The nanobody covers a patch of strands and adjoining loops, where nonpolar side chains lie among charged ones, on a YlmC/YmxH family sporulation protein from Proteinivoraceae. All structures and outcomes here come from comparing computed models, and none is measured.

Target sequence: MRISDLRNKEILNFNEGLLIGQFDDLEIDLEKGLIKSLIISGKRGFLGFFHDEPDIIIPWNKIIKIGHDVIIVDLSPNNEKDFKFEGEK

Starting nanobody: EVQVVESGGGLVQPGGSLRLSCAASGFTYTNTLVHIAWYRQAPGNQHERVAIIYALGITNYPDSVKGRFTISRDNAKNTGYLQMNSLKSEDTAVYYCARIVVDLDDGRLYSYWGQGTQVTVSS

Co-folded model of the target and the binder:
Amino acid sequence: MRISDLRNKEILNFNEGLLIGQFDDLEIDLEKGLIKSLIISGKRGFLGFFHDEPDIIIPWNKIIKIGHDVIIVDLSPNNEKDFKFEGEK
Amino acid sequence: EVQVVESGGGLVQPGGSLRLSCAASGFTYTNTLVHIAWYRQAPGNQHERVAIIYALGITNYPDSVKGRFTISRDNAKNTGYLQMNSLKSEDTAVYYCARIVVDLDDGRLYSYWGQGTQVTVSS
Repeated sequence: MRISDLRNKEILNFNEGLLIGQFDDLEIDLEKGLIKSLIISGKRGFLGFFHDEPDIIIPWNKIIKIGHDVIIVDLSPNNEKDFKFEGEK
Repeated sequence: EVQVVESGGGLVQPGGSLRLSCAASGFTYTNTLVHIAWYRQAPGNQHERVAIIYALGITNYPDSVKGRFTISRDNAKNTGYLQMNSLKSEDTAVYYCARIVVDLDDGRLYSYWGQGTQVTVSS
């Protein structure tokens, strides 16, 4: 499977039941030659009054299934990540 | 097979209200997530999503309708609703209900659209 095939898939966060878009960047472990994370950039404007949204980082080990049209992931929406810096990720 | 039928459109004066309904039939809900969305299209414009309610109840609206439109769903009746208040002439459009279904077994995504209902806001 090519990265372009993955980029065409919609990402579903199973935890919240949300379609959260398509990834547009990758985090790579160069030493191991592995993909660490899929990244949805926070460059999108949110309707209304905006600041840049934080990046959504999807660690590879949070992918439940790479399906035909969607990538199903399980991201914890408010666990320890509530303490992450907004706008930095 | 799955069918989606909108109703509740019509002619209304500015400041008025309408409630659209989106009835669906033919669904087999085994291991799926179902989202309900409303889109609108005025002549010469692209489709605009005006509301979405995700399978677990989270909602989202664009600023153009936020505070005036409310999406809801009644899963027992397999029906979605769009309450539209404080209507403006700019809201005149054909309104479409879409059901976006994710099959959790194979990760396929299906979209089912109604044929649309006209909403006209005119004095």

Each trial is compared with the working design, the best variant so far, which at first is the starting nanobody.

Trial 1 is Y54I in CDR2, where the tyrosine rests on target L18 and L19. Introducing it is predicted to lower binding. The variant has no reliable pose, but isoleucine probably cannot cover the two leucines as a broad ring does.

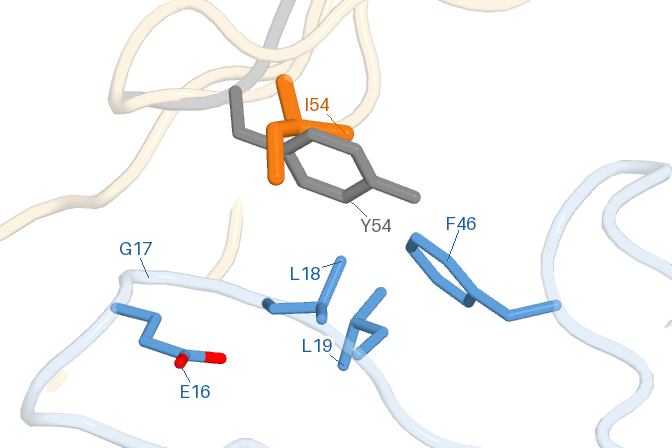
Y54I near target E16, G17, L18, L19 and F46, with the old side chain gray, the new one orange and target residues blue. Only one of the repeated predictions is pictured each time, with dashes for its possible hydrogen bonds; the text counts only contacts that most of the models share.

Trial 2, D105N, changes a CDR3 residue that makes a backbone hydrogen bond to target K65. Carrying it, the binder is expected to attach about as firmly, and the swap is not kept. Asparagine makes the same bond, which suggests that the negative charge matters little.

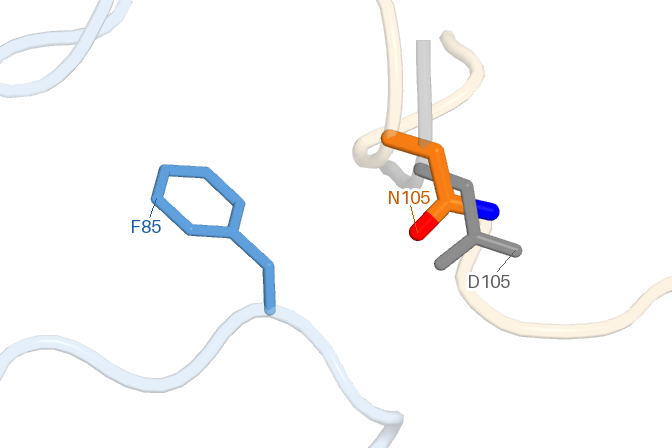
D105N with target F85, the old binder laid onto the new pose.

Trial 3 is L56I in CDR2, where the leucine lies against target E16 and G17. When it enters the working design, predicted binding declines sharply. The model cannot place this variant with confidence. Isoleucine branches closer to the backbone and may fit poorly against the main chain exposed at the target's glycine.

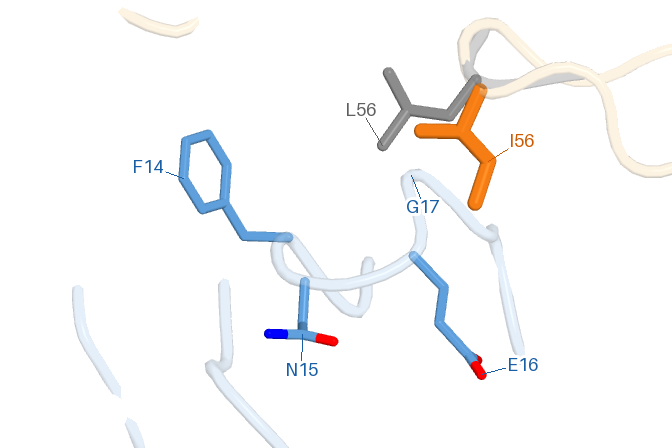
L56I laid onto the earlier design's pose, with target F14, N15, E16 and G17.

Trial 4, R108L, replaces a CDR3 arginine that leans on target H68. The swap lowers modelled binding and leaves the pose uncertain. A long, positive side chain plausibly suits this polar target loop, which includes the acidic D69, better than leucine does.

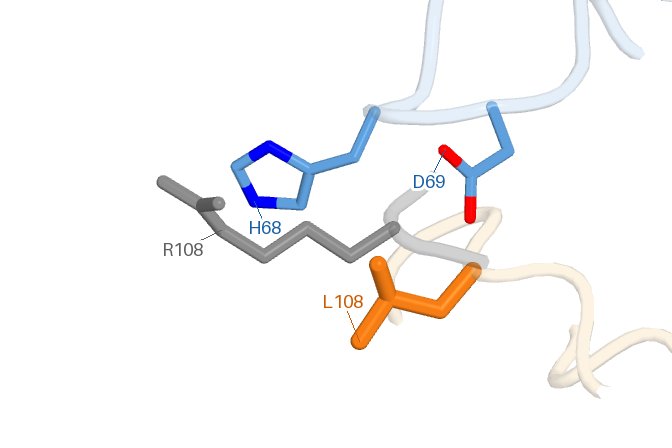
R108L with target H68 and D69.

Trial 5 is N60D, at a CDR2 position with no steady target contact. With it, the binder is predicted to attach less firmly. No dependable pose emerges, and the contacts do not explain the loss.

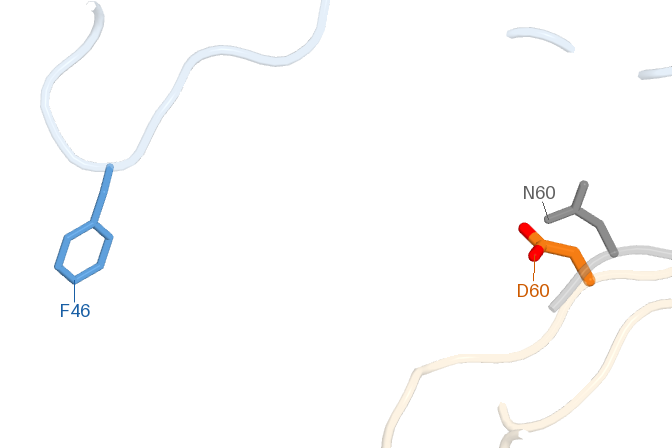
N60D with target F46.

Trial 6, L109N, alters a CDR3 leucine that sits against target D69 and V70 and makes a backbone hydrogen bond to D69. Once it is introduced, computed binding falls steeply. The new contacts cannot be assigned, but a polar amide is probably a poor substitute for leucine against the target's valine.

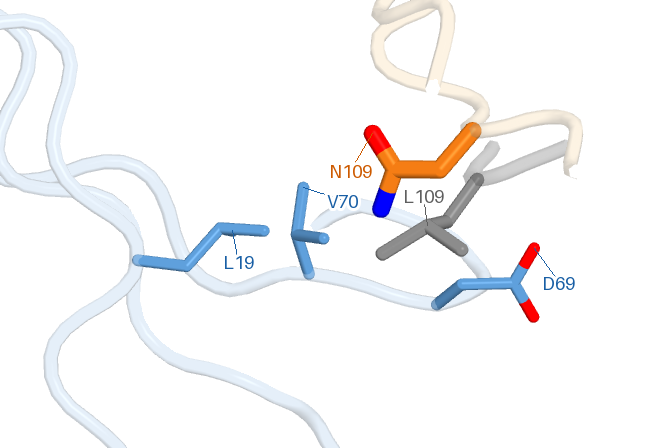
L109N laid onto the earlier design's pose, with target L19, D69 and V70.

Trial 7 is Y61N, at the end of CDR2, where the tyrosine has no lasting contact with the target. Introducing it is predicted to leave binding essentially intact, and the working design keeps Y61. Asparagine makes no steady contact either, which likely explains the tolerance.

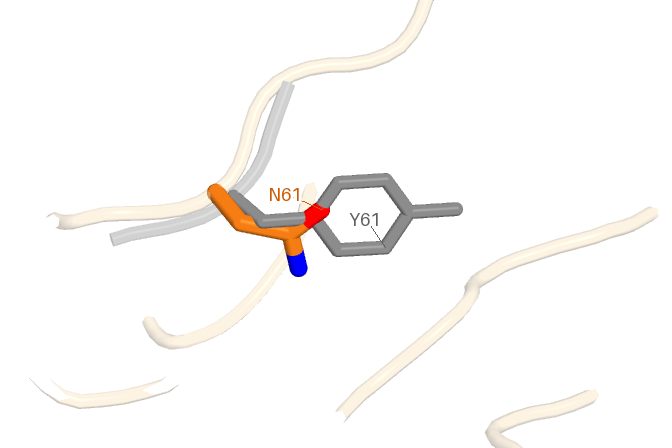
Y61N, with no target residue close enough to be drawn.

Trial 8, I58K, replaces a CDR2 isoleucine that touches target L18. Carrying it, the binder attaches with about equal firmness in the model, so I58 stays. Lysine still meets L18 and adds a salt bridge to target E16. That bridge may only offset the cost of trading a compact nonpolar side chain for a flexible one.

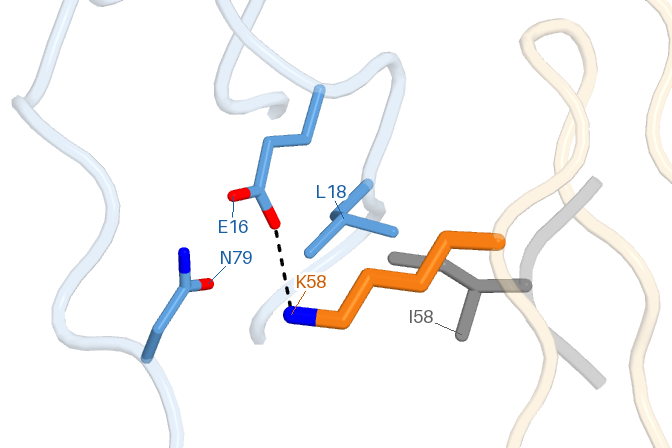
I58K with target E16, L18 and N79.

Trial 9 is I58M, at the same isoleucine beside target L18. When it enters the working design, predicted binding declines. The pose is unresolved. Methionine is flexible like lysine but cannot form a salt bridge, so it may lose isoleucine's fit with nothing in return.

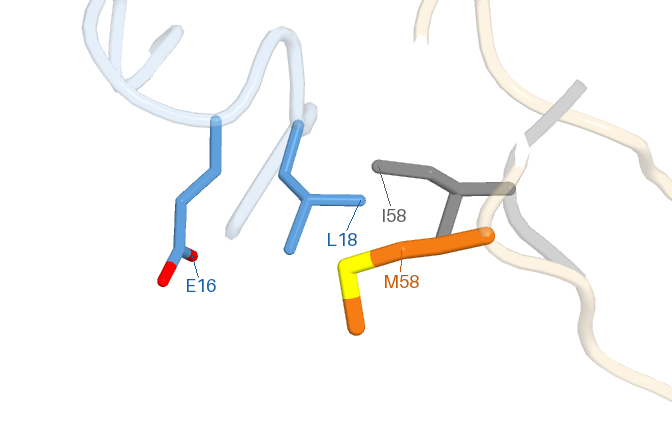
I58M with target E16 and L18.

Trial 10, G107A, adds a methyl group to a CDR3 glycine whose backbone hydrogen-bonds with the backbone of target D69 and V70. The swap is predicted to raise binding and joins the working design. Alanine keeps those bonds and nestles against target K65, V70 and I72. Elsewhere, binder L109 gains contact with target E10, while binder D106 loses its backbone bond to target H68. The methyl probably fills a small, largely nonpolar space over the strands, outweighing that loss.

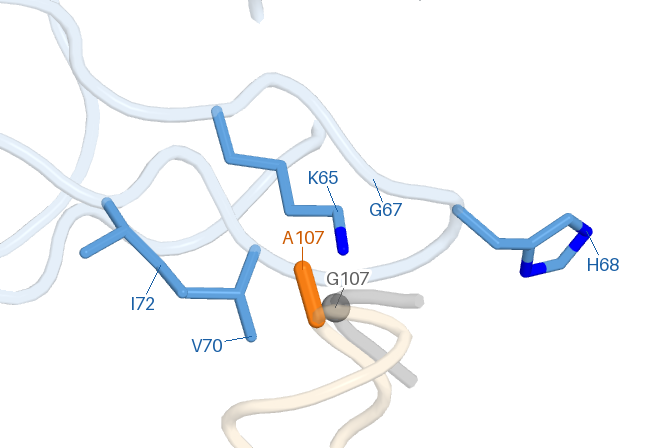
G107A with target K65, G67, H68, V70 and I72.

Trial 11 is V34T in CDR1, where the valine makes no steady target contact. With it, the binder is expected to hold on about as firmly, and the swap is set aside. Threonine also stays out of the interface, and its similar shape presumably disturbs little.

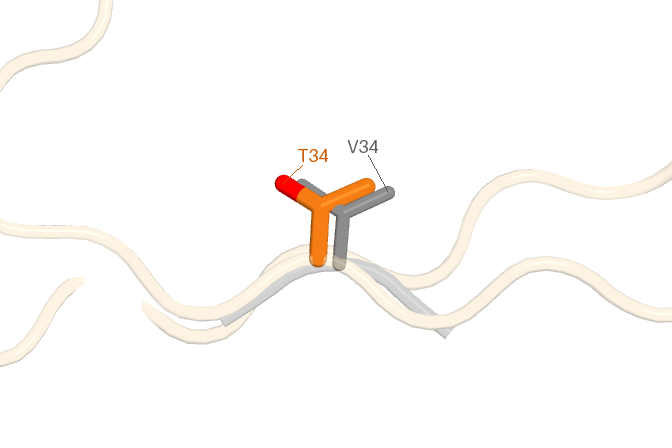
V34T, with no target residue near enough to be shown.

Trial 12, V102L, lengthens a CDR3 side chain that meets target V70. Once it is introduced, modelled binding drops sharply. No trustworthy pose remains to inspect, but leucine may be too long for a space that valine fits closely.

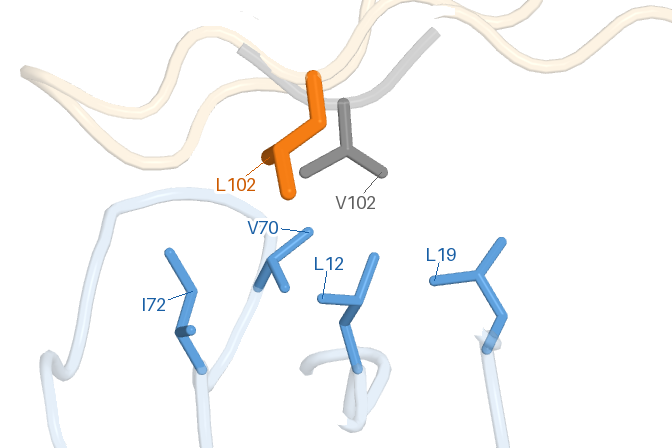
V102L with target L12, L19, V70 and I72.

Trial 13 is A55N in CDR2, where the alanine only grazes target G17. Introducing it is expected to lower binding. Asparagine touches G17 just as lightly, while the neighbouring binder L56 loses its contact with that glycine. The larger, polar side chain may nudge the loop out of place.

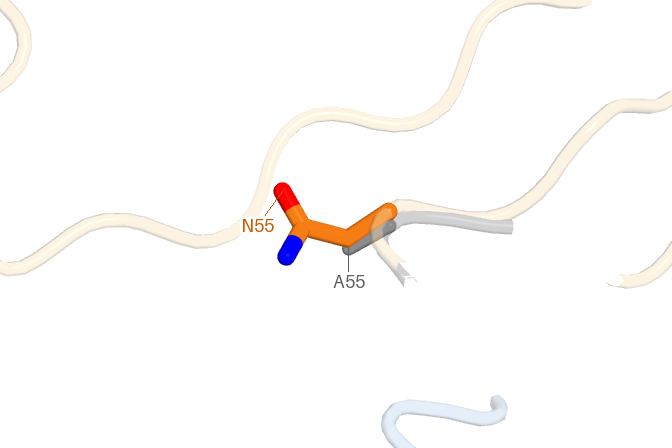
A55N, with no target residue close enough to be drawn.

Trial 14, H35S, replaces a CDR1 histidine that rests on target L19. Carrying it, the binder is predicted to attach more firmly, and the working design becomes H35S/G107A. Serine merely brushes target G17 and L19, but binder V102 now reaches target L12. Removing the ring may let nearby residues settle closer to the target's leucines.

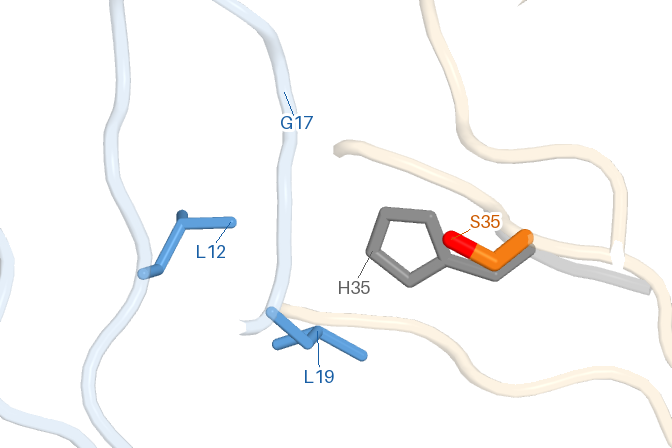
H35S with target L12, G17 and L19.

Trial 15 is Y54V, again at the CDR2 tyrosine over target L18 and L19. When it enters the working design, predicted binding declines steeply. Valine contacts target G17 and F50 instead. Binder R49 and N60 pick up target F49, and binder A107 picks up target G67, while binder L56 and I58 lose target G17 and L18, respectively. The binder appears to shift, suggesting, as Y54I does, that a short branched side chain cannot stand in for the ring.

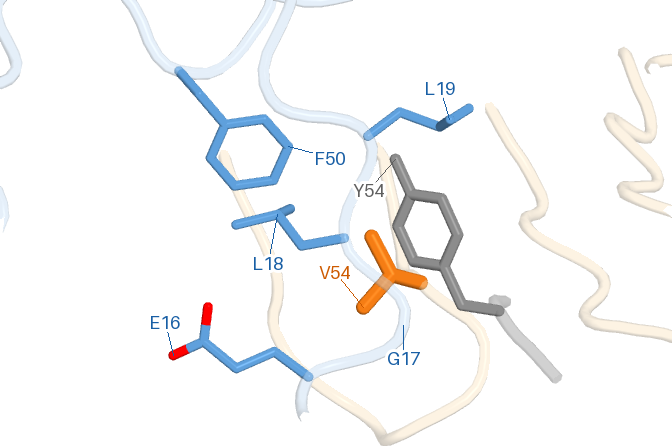
Y54V with target E16, G17, L18, L19 and F50.

Trial 16, L33Y, changes a CDR1 leucine that touches target L12. Introducing it raises predicted binding, and the swap is kept. Tyrosine retains that contact, extends to target F14 and G17, and hydrogen-bonds to the F14 backbone. The ring probably covers more nonpolar surface while its hydroxyl finds a partner in the loop.

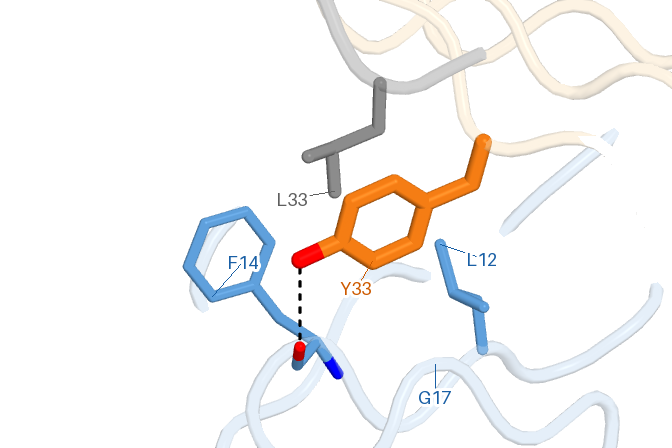
L33Y with target L12, F14 and G17.

The best design overall is L33Y/H35S/G107A, which has a confidently modelled interface and is predicted to bind far better than the start.

Final sequence: EVQVVESGGGLVQPGGSLRLSCAASGFTYTNTYVSIAWYRQAPGNQHERVAIIYALGITNYPDSVKGRFTISRDNAKNTGYLQMNSLKSEDTAVYYCARIVVDLDDARLYSYWGQGTQVTVSS

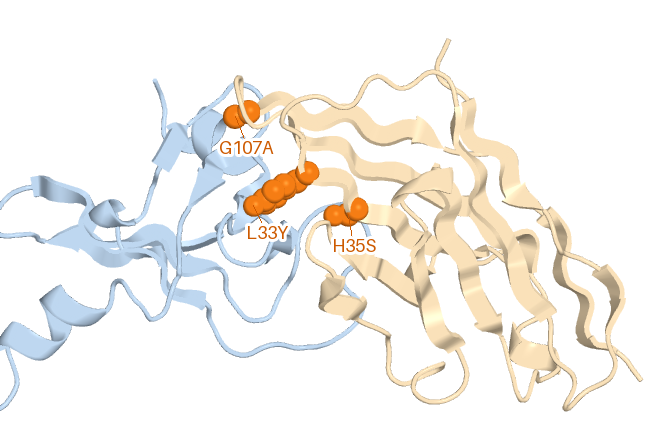
The whole final complex, with the target pale blue, the binder pale orange and the side chains of L33Y/H35S/G107A as orange spheres.

The predictions favor a binder that fits closely over target L12, L18, L19, V70 and I72 and hydrogen-bonds to the backbone nearby. In CDR1, that means tyrosine at 33, reaching the target's F14 loop, and a small serine at 35. In CDR2, they favor the ring of Y54 over the target leucines and leucine at 56 against target E16 and G17. Position 58 accepts isoleucine or lysine.

In CDR3, nonpolar side chains carry much of the modelled interface: I100 on target L19, V102 on target L12 and V70, L104 on target F14, and L109 on target E10, D69 and V70, although 100 and 104 are not varied here. Alanine at 107 adds packing while keeping its backbone bonds, and arginine is preferred at 108 beside target H68 and D69.

Binder positions 34, 61 and 105 tolerate the swaps tried. The predictions disfavor short branched residues at 54, asparagine at 55 or 109, methionine at 58, aspartate at 60 and leucine at 108. They also caution against treating nonpolar residues as interchangeable, since L56I and V102L both bring large predicted losses.